Student: The target is the Roadblock/LC7 domain protein from Teredinibacter turnerae: MKKIASDLIPIVEEHCKQLLQETSGVFTVVLATADGFDIASASIRGTDPAKIAAMSSSMMSICAAAADETHLGSTNGMTITSDKGLLYSTYIEINGLNYILCVIADSSVIQAQVIYRCNDLSKRLKFL

The starting minibinder is: NEARELLREALELLEELEEEFPEARDNPSFRKARSRVRRRLERVEGDDSRTISIARFLLAEVRIIVFFLRAELRRRRRRRRRRQ

Backbone model:
């Protein structure tokens, strides 16, 4: 298993920025370890990526527990839908390790586009 | 101070579950939660709003994991007693 090399972090941050730029309505993107430590982020609003990373990790663990209790199998991700926007969080695999990708967007966003763009980013980072 | 208290509360919940059901230590969610709590507790240096917020979410995670795991382990214990 292989952690992301520190000299590759700027490349990962550029991919986060690209997702932000390509997806209308998205204002924050955070990539985190499964344990809830931020690795890379992009945002056009004041945000604390360390807090978002930790929140997303804990929320994904809660979702996994709920999925087990309801017999849904493995948890792929979660969505918070609110009157002012949405938060989408999903596992992505980079060099055989699971990471959490979290995207926060305003109410203008189309969720299917967020999912598509997150899957696209996951493919780009898979063998980083 | 407040973040440390929240993290100690989370650790106590895990320890109480393990005391009631020693096999809890082998559960993957239990191990991951305990590791995250211990790691965060080692890093607490101040009591700023970020640190408190992180501790609150981790405590919420632990409460949910402990709730479901305790319920499952009690069900297994009840099934064993019925077969005896």

Tutor: All structures and binding changes here are computational predictions, not lab measurements.

Student: The first design puts leucine in place of the binder's Arg36 and glycine in place of its Phe57. Is it going to bind worse?

Tutor: The start has no reliable placement, so the old contacts are unknown. Yes, it is predicted to be worse, and no placement emerges to explain why.

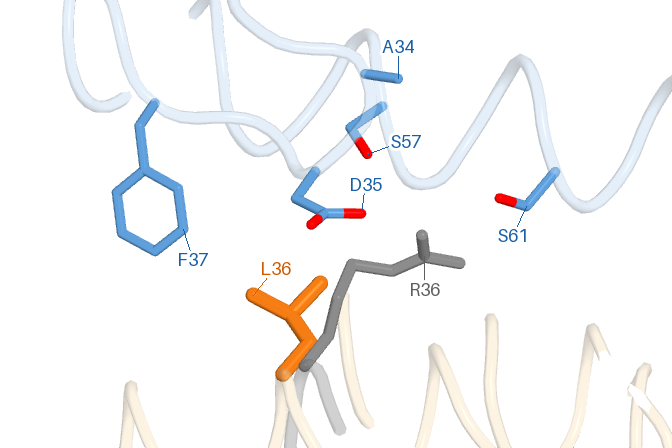
Leucine (orange) in place of Arg36 (gray), with the target's Asp35, Phe37, Ser57 and Ser61 (blue). Each close-up shows one of several predicted models, with close polar atoms joined by dashes; the discussion ignores those that don't recur across predictions.

Student: Take tyrosine in place of Arg36 and leucine in place of Phe68. Is the effect on affinity positive, negative or null?

Tutor: Negative, in the prediction. The pose stays uncertain, so I cannot blame either swap.

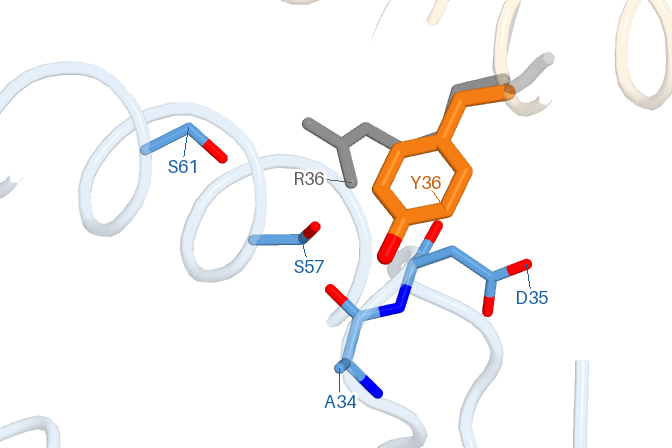
Tyrosine in place of Arg36, with the target's Ala34, Asp35, Ser57 and Ser61.

Student: Label proline in place of Phe68 as gain, loss or neutral.

Tutor: A predicted loss, again without a trustworthy pose. Proline may disrupt the binder's fourth helix, since it lacks a backbone amide hydrogen.

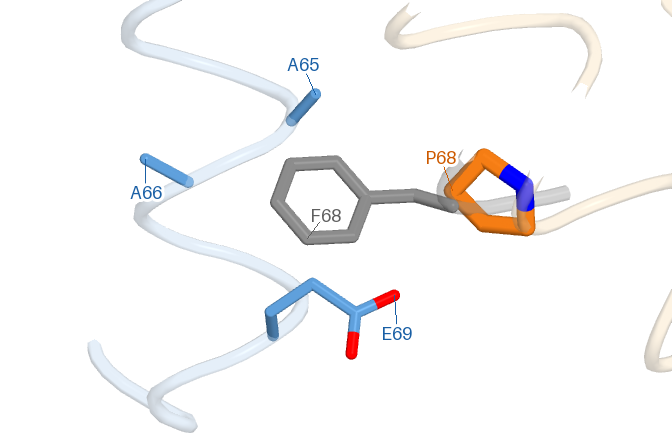
Proline in place of Phe68, with the target's Ala65, Ala66 and Glu69.

Student: Will asparagine in place of Arg40, with arginine in place of Glu61, bind worse?

Tutor: Yes, by the prediction, though there are no dependable contacts to interpret. The start remains the parent sequence.

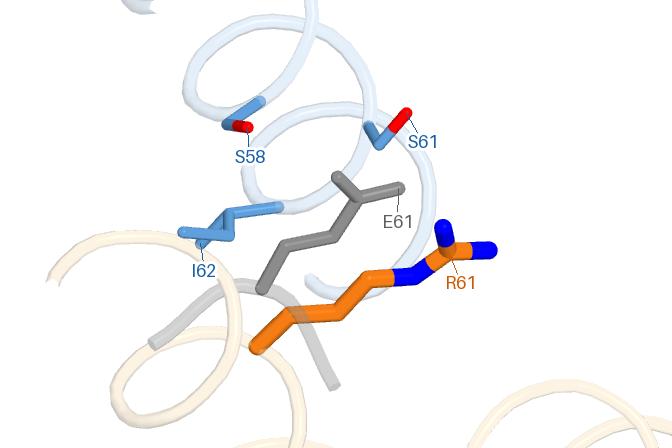
Arginine in place of Glu61, with the target's Ser58, Ser61 and Ile62.

Student: What is the effect of lysine in place of Arg36?

Tutor: Positive, as computed, and this becomes the parent sequence. A defined pose appears, with Lys36, on the third helix, lying against the target's Asp35 and hydrogen bonding to its Ser57 and Ser61. A compact amine probably suits those closely spaced serines.

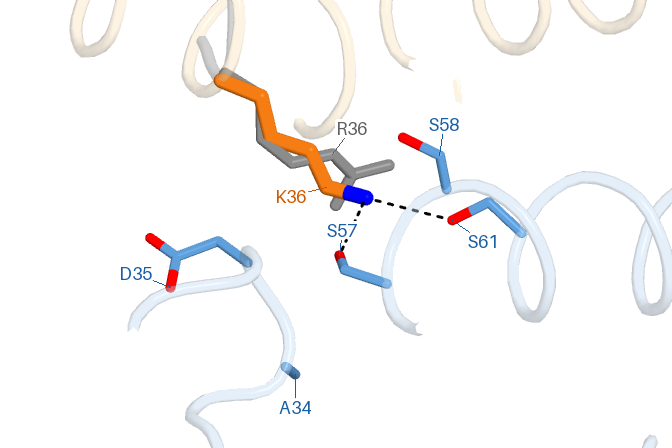
Lysine in place of Arg36, with the target's Asp35, Ser57 and Ser61.

Student: Next come valine in place of Arg40 and aspartate in place of Glu61. Arg40 touches the target's Phe37 and bonds to its Gly36 backbone, while Glu61 bonds to its Ser58 and Ser61. Gain, loss or neutral?

Tutor: A predicted loss, and the pose becomes uncertain again. Valine's side chain cannot hydrogen bond and aspartate may fall short of the serines, so either could be responsible.

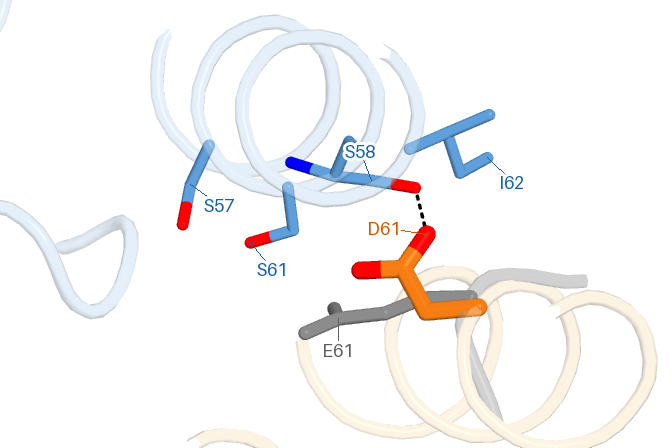
Aspartate in place of Glu61, with the target's Ser58, Ser61 and Ile62.

Student: Does tyrosine alone in place of Arg40, against that same target loop, bind worse?

Tutor: Yes, it is expected to. The binder has no settled position, perhaps because the long, rigid side chain fits poorly beside the loop.

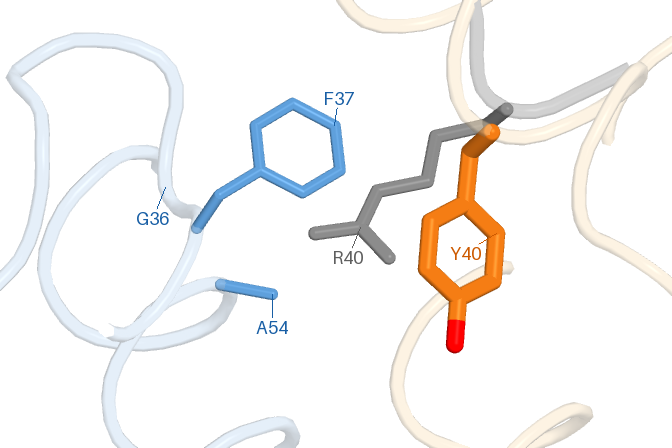
Tyrosine in place of Arg40, with the target's Gly36, Phe37 and Ala54.

Student: Consider histidine in place of Ser29, which has no lasting contact, and methionine in place of Phe68, which touches the target's Glu69. Positive, negative or null?

Tutor: Predicted positive, and both carry forward. His29 rests on the target's Ala64 and Ala65 and bonds to its Asp68. Met68 reaches the target's Ala65 as well as Glu69, and the binder's Glu61 now meets Ile62. Covering the small alanines plausibly helps, though the credit cannot be divided.

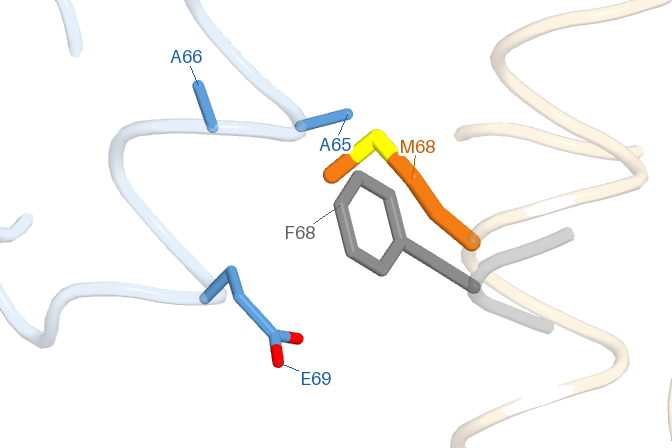
Methionine in place of Phe68, with the target's Ala65, Ala66 and Glu69.

Student: How would you label histidine in place of Arg40 with arginine in place of Glu72? Arg40 holds the target's Gly36 and Phe37, and Glu72 sits near its Glu69.

Tutor: A large predicted gain, giving a new parent sequence. His40 keeps the Phe37 contact and bonds to the backbone of the target's Asp35. Arg72 only grazes Glu69, but a pairing of negative charges is gone. Either change could account for it.

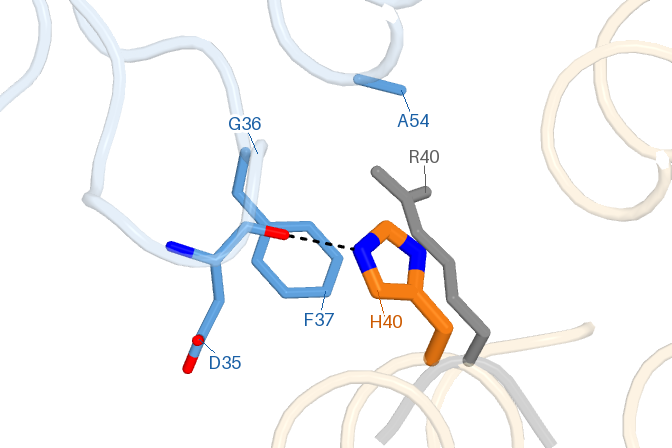
Histidine in place of Arg40, with the target's Asp35, Gly36 and Phe37.

Student: Ile54 nestles against the target's Ala50, Lys51 and Ala54. Is leucine in its place going to bind worse?

Tutor: Yes, much worse in the prediction. Leucine keeps Ala54 but trades the other two for the target's Phe37. Isoleucine branches closer to the backbone, which seems to fit this helical surface better.

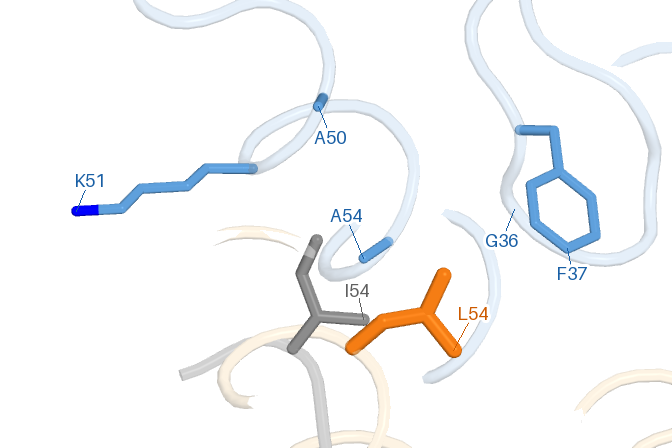
Leucine in place of Ile54, with the target's Phe37, Ala50, Lys51 and Ala54.

Student: Lys36 touches the target's Asp35 and bonds to Ser57 and Ser61, including the Ser57 backbone. What does arginine in its place do to affinity?

Tutor: The computed effect is strongly negative. Arginine still bonds to both serines, but exchanges the Ser57 backbone for that of the target's Ala34. The charge is unchanged, so geometry is the likely cause.

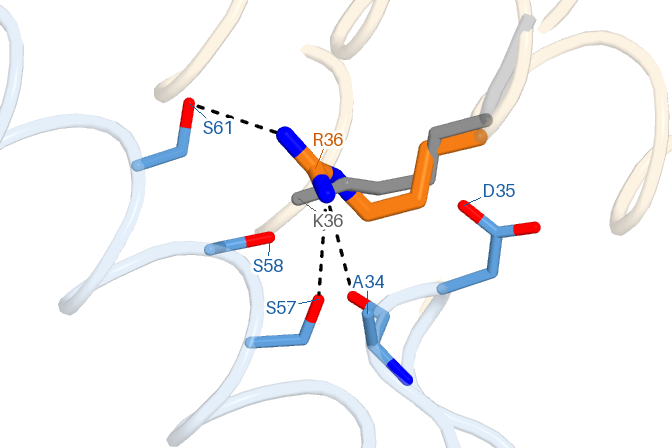
Arginine in place of Lys36, with the target's Ala34, Asp35, Ser57 and Ser61.

Student: Now glutamate in place of Ser49, which has no stable partner, and valine in place of Leu58, which brushes the target's Ser58. Gain, loss or neutral?

Tutor: A predicted gain, and both join the parent sequence. Glu49 forms a salt bridge with the target's Lys51, Val58 remains marginal, and the binder's Arg39 settles against Asp35. The charge pair is a plausible reason, but it is not tested alone.

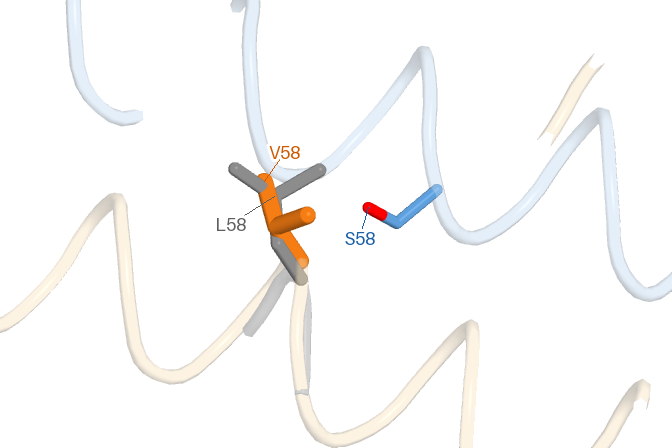
Valine in place of Leu58, with the target's Ser58.

Student: Suppose arginine goes in place of Lys36, at the target's serines, and isoleucine in place of His40, at its Asp35 and Phe37. Worse?

Tutor: Yes, the prediction is worse. Arg36 bonds to the target's Ser57, Ser58 and Asp35 backbone, but again misses the Ser57 backbone. Ile40 touches Phe37 without a hydrogen bond, and the binder's Arg50 shifts away from Asp48 and Lys51. Any of these may contribute.

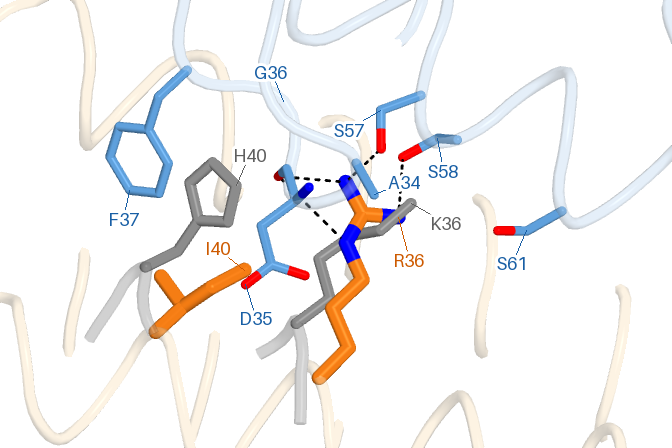
Arginine in place of Lys36 and isoleucine in place of His40, with the target's Asp35, Phe37, Ser57 and Ser58.

Student: His29 covers the target's Ala64, Ala65 and Asp68, hydrogen bonding to the last. Is glutamine in its place positive, negative or null?

Tutor: Negative, as modelled. Glutamine retains only Ala65, and the binder's Glu61 leaves Ile62. A new salt bridge from Arg72 to the target's Asp68 apparently cannot replace histidine's packing and bond.

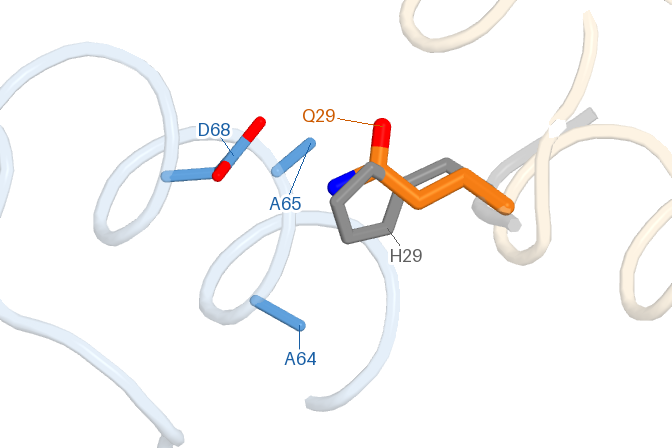
Glutamine in place of His29, with the target's Ala64, Ala65 and Asp68.

Student: Label tyrosine in place of that same His29, together with tyrosine in place of Val58, which hardly reaches the target's Ser58.

Tutor: A large predicted loss. Tyr29 keeps the packing but, like glutamine, lacks the bond to the target's Asp68. Tyr58 reaches the target's Ala54 and Asp35 backbone. The missing bond or the added bulk could be the cause.

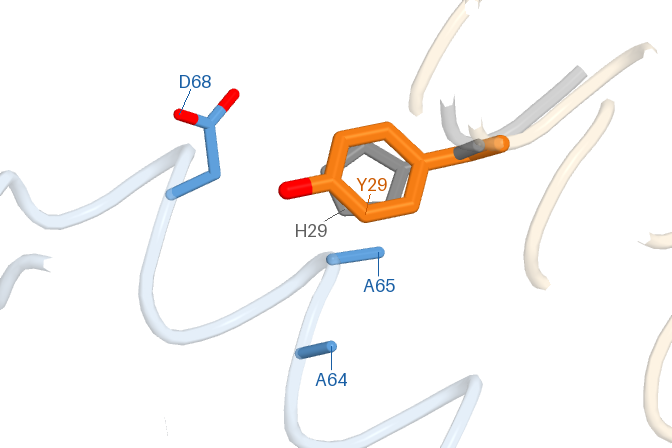
Tyrosine in place of His29, with the target's Ala64, Ala65 and Asp68.

Student: Phe57 lies on the target's Met55, and its backbone bonds to Ser58. Will tyrosine in its place bind worse?

Tutor: No, it is predicted to bind better, and it enters the parent sequence. Tyr57 keeps both contacts and adds the target's Lys51 and Ala54. Its hydroxyl shows no new hydrogen bond, so broader packing is the likelier explanation.

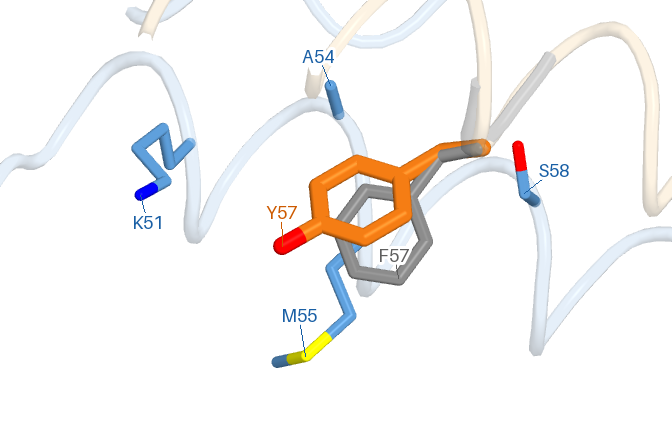
Tyrosine in place of Phe57, with the target's Lys51, Ala54, Met55 and Ser58.

Student: Take lysine in place of Arg43, which leans on the target's Phe37, and leucine in place of Glu49, which pairs with its Lys51. Which way does affinity go?

Tutor: Down, in the prediction. Lys43 still meets Phe37, but Leu49 has no consistent partner. The binder's Arg39 also loses Phe37 and Tyr57 loses Ala54, while Arg75 gains a salt bridge to Glu69. Losing the Lys51 pairing may be part of the cost.

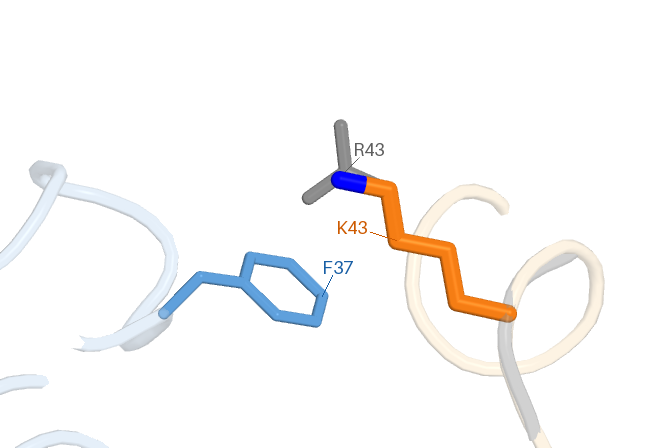
Lysine in place of Arg43, with the target's Phe37.

Student: What about tyrosine in place of both Arg39 and Arg50? Arg39 pairs with the target's Asp35 and touches Phe37, near the like-charged Lys3. Arg50 pairs with its Asp48 and touches Lys51. Gain, loss or neutral?

Tutor: A large computed loss. Tyr39 lies against the target's Asp35 and Phe37, and Tyr50 against its Asp48 and Ala50, but both salt bridges vanish. The binder's Ile54 also loses Ala50 and Lys51. Rings seem poor substitutes for these charges, though the swaps cannot be separated.

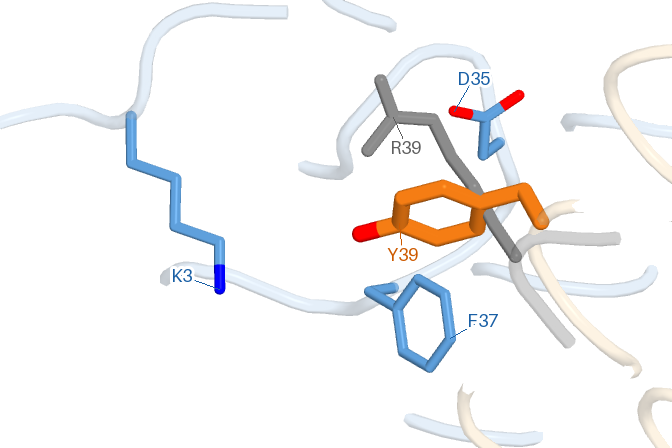
Tyrosine in place of Arg39, with the target's Lys3, Asp35 and Phe37.

Student: Which design is best overall?

Tutor: The one carrying His29, Lys36, His40, Glu49, Tyr57, Val58, Met68 and Arg72. It has a confidently modelled interface and is predicted to bind far better than the start: NEARELLREALELLEELEEEFPEARDNPHFRKARSKVRRHLERVEGDDERTISIARYVLAEVRIIVFMLRARLRRRRRRRRRRQ

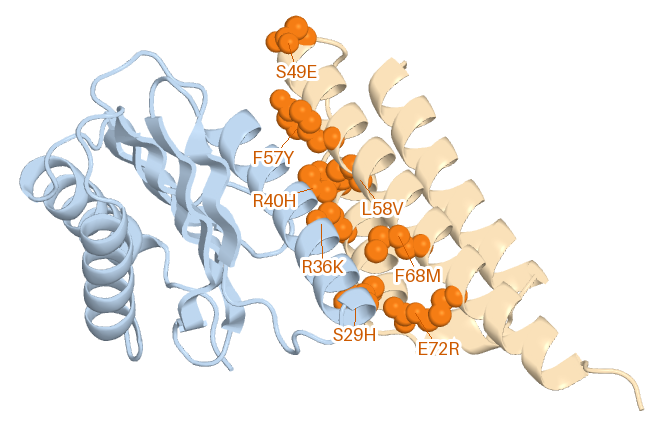
The final complex, with the target pale blue, the binder pale orange and side chains that differ from the start as orange spheres.

Student: What does this target want from a binder?

Tutor: The predictions favor two helices with closely fitted side chains. On the binder's third helix, they favor Lys36 at the target's Ser57 and Ser61, and His29 covering its alanines while bonding to Asp68. Arg39, His40 and Arg43 gather around the target's Phe37, with the first two also holding Asp35.

On the fourth helix, they favor nonpolar packing from Ile54 and Tyr57 over the target's Ala50 to Met55 stretch, Ile64 on its Ile62, and Met68 on its Ala65. The binder's Glu61 supplies hydrogen bonds to Ser58 and Ser61. Glu49, Arg50 and Arg72 offer opposite charges to the target's Lys51, Asp48 and Glu69, respectively, although their evidence comes from paired swaps.

The predictions argue against proline at binder position 68, tyrosine at 40, and giving up the hydrogen bond at 29 or those charge pairs. Even lookalike swaps, arginine at 36 or leucine at 54, are predicted to cost a great deal.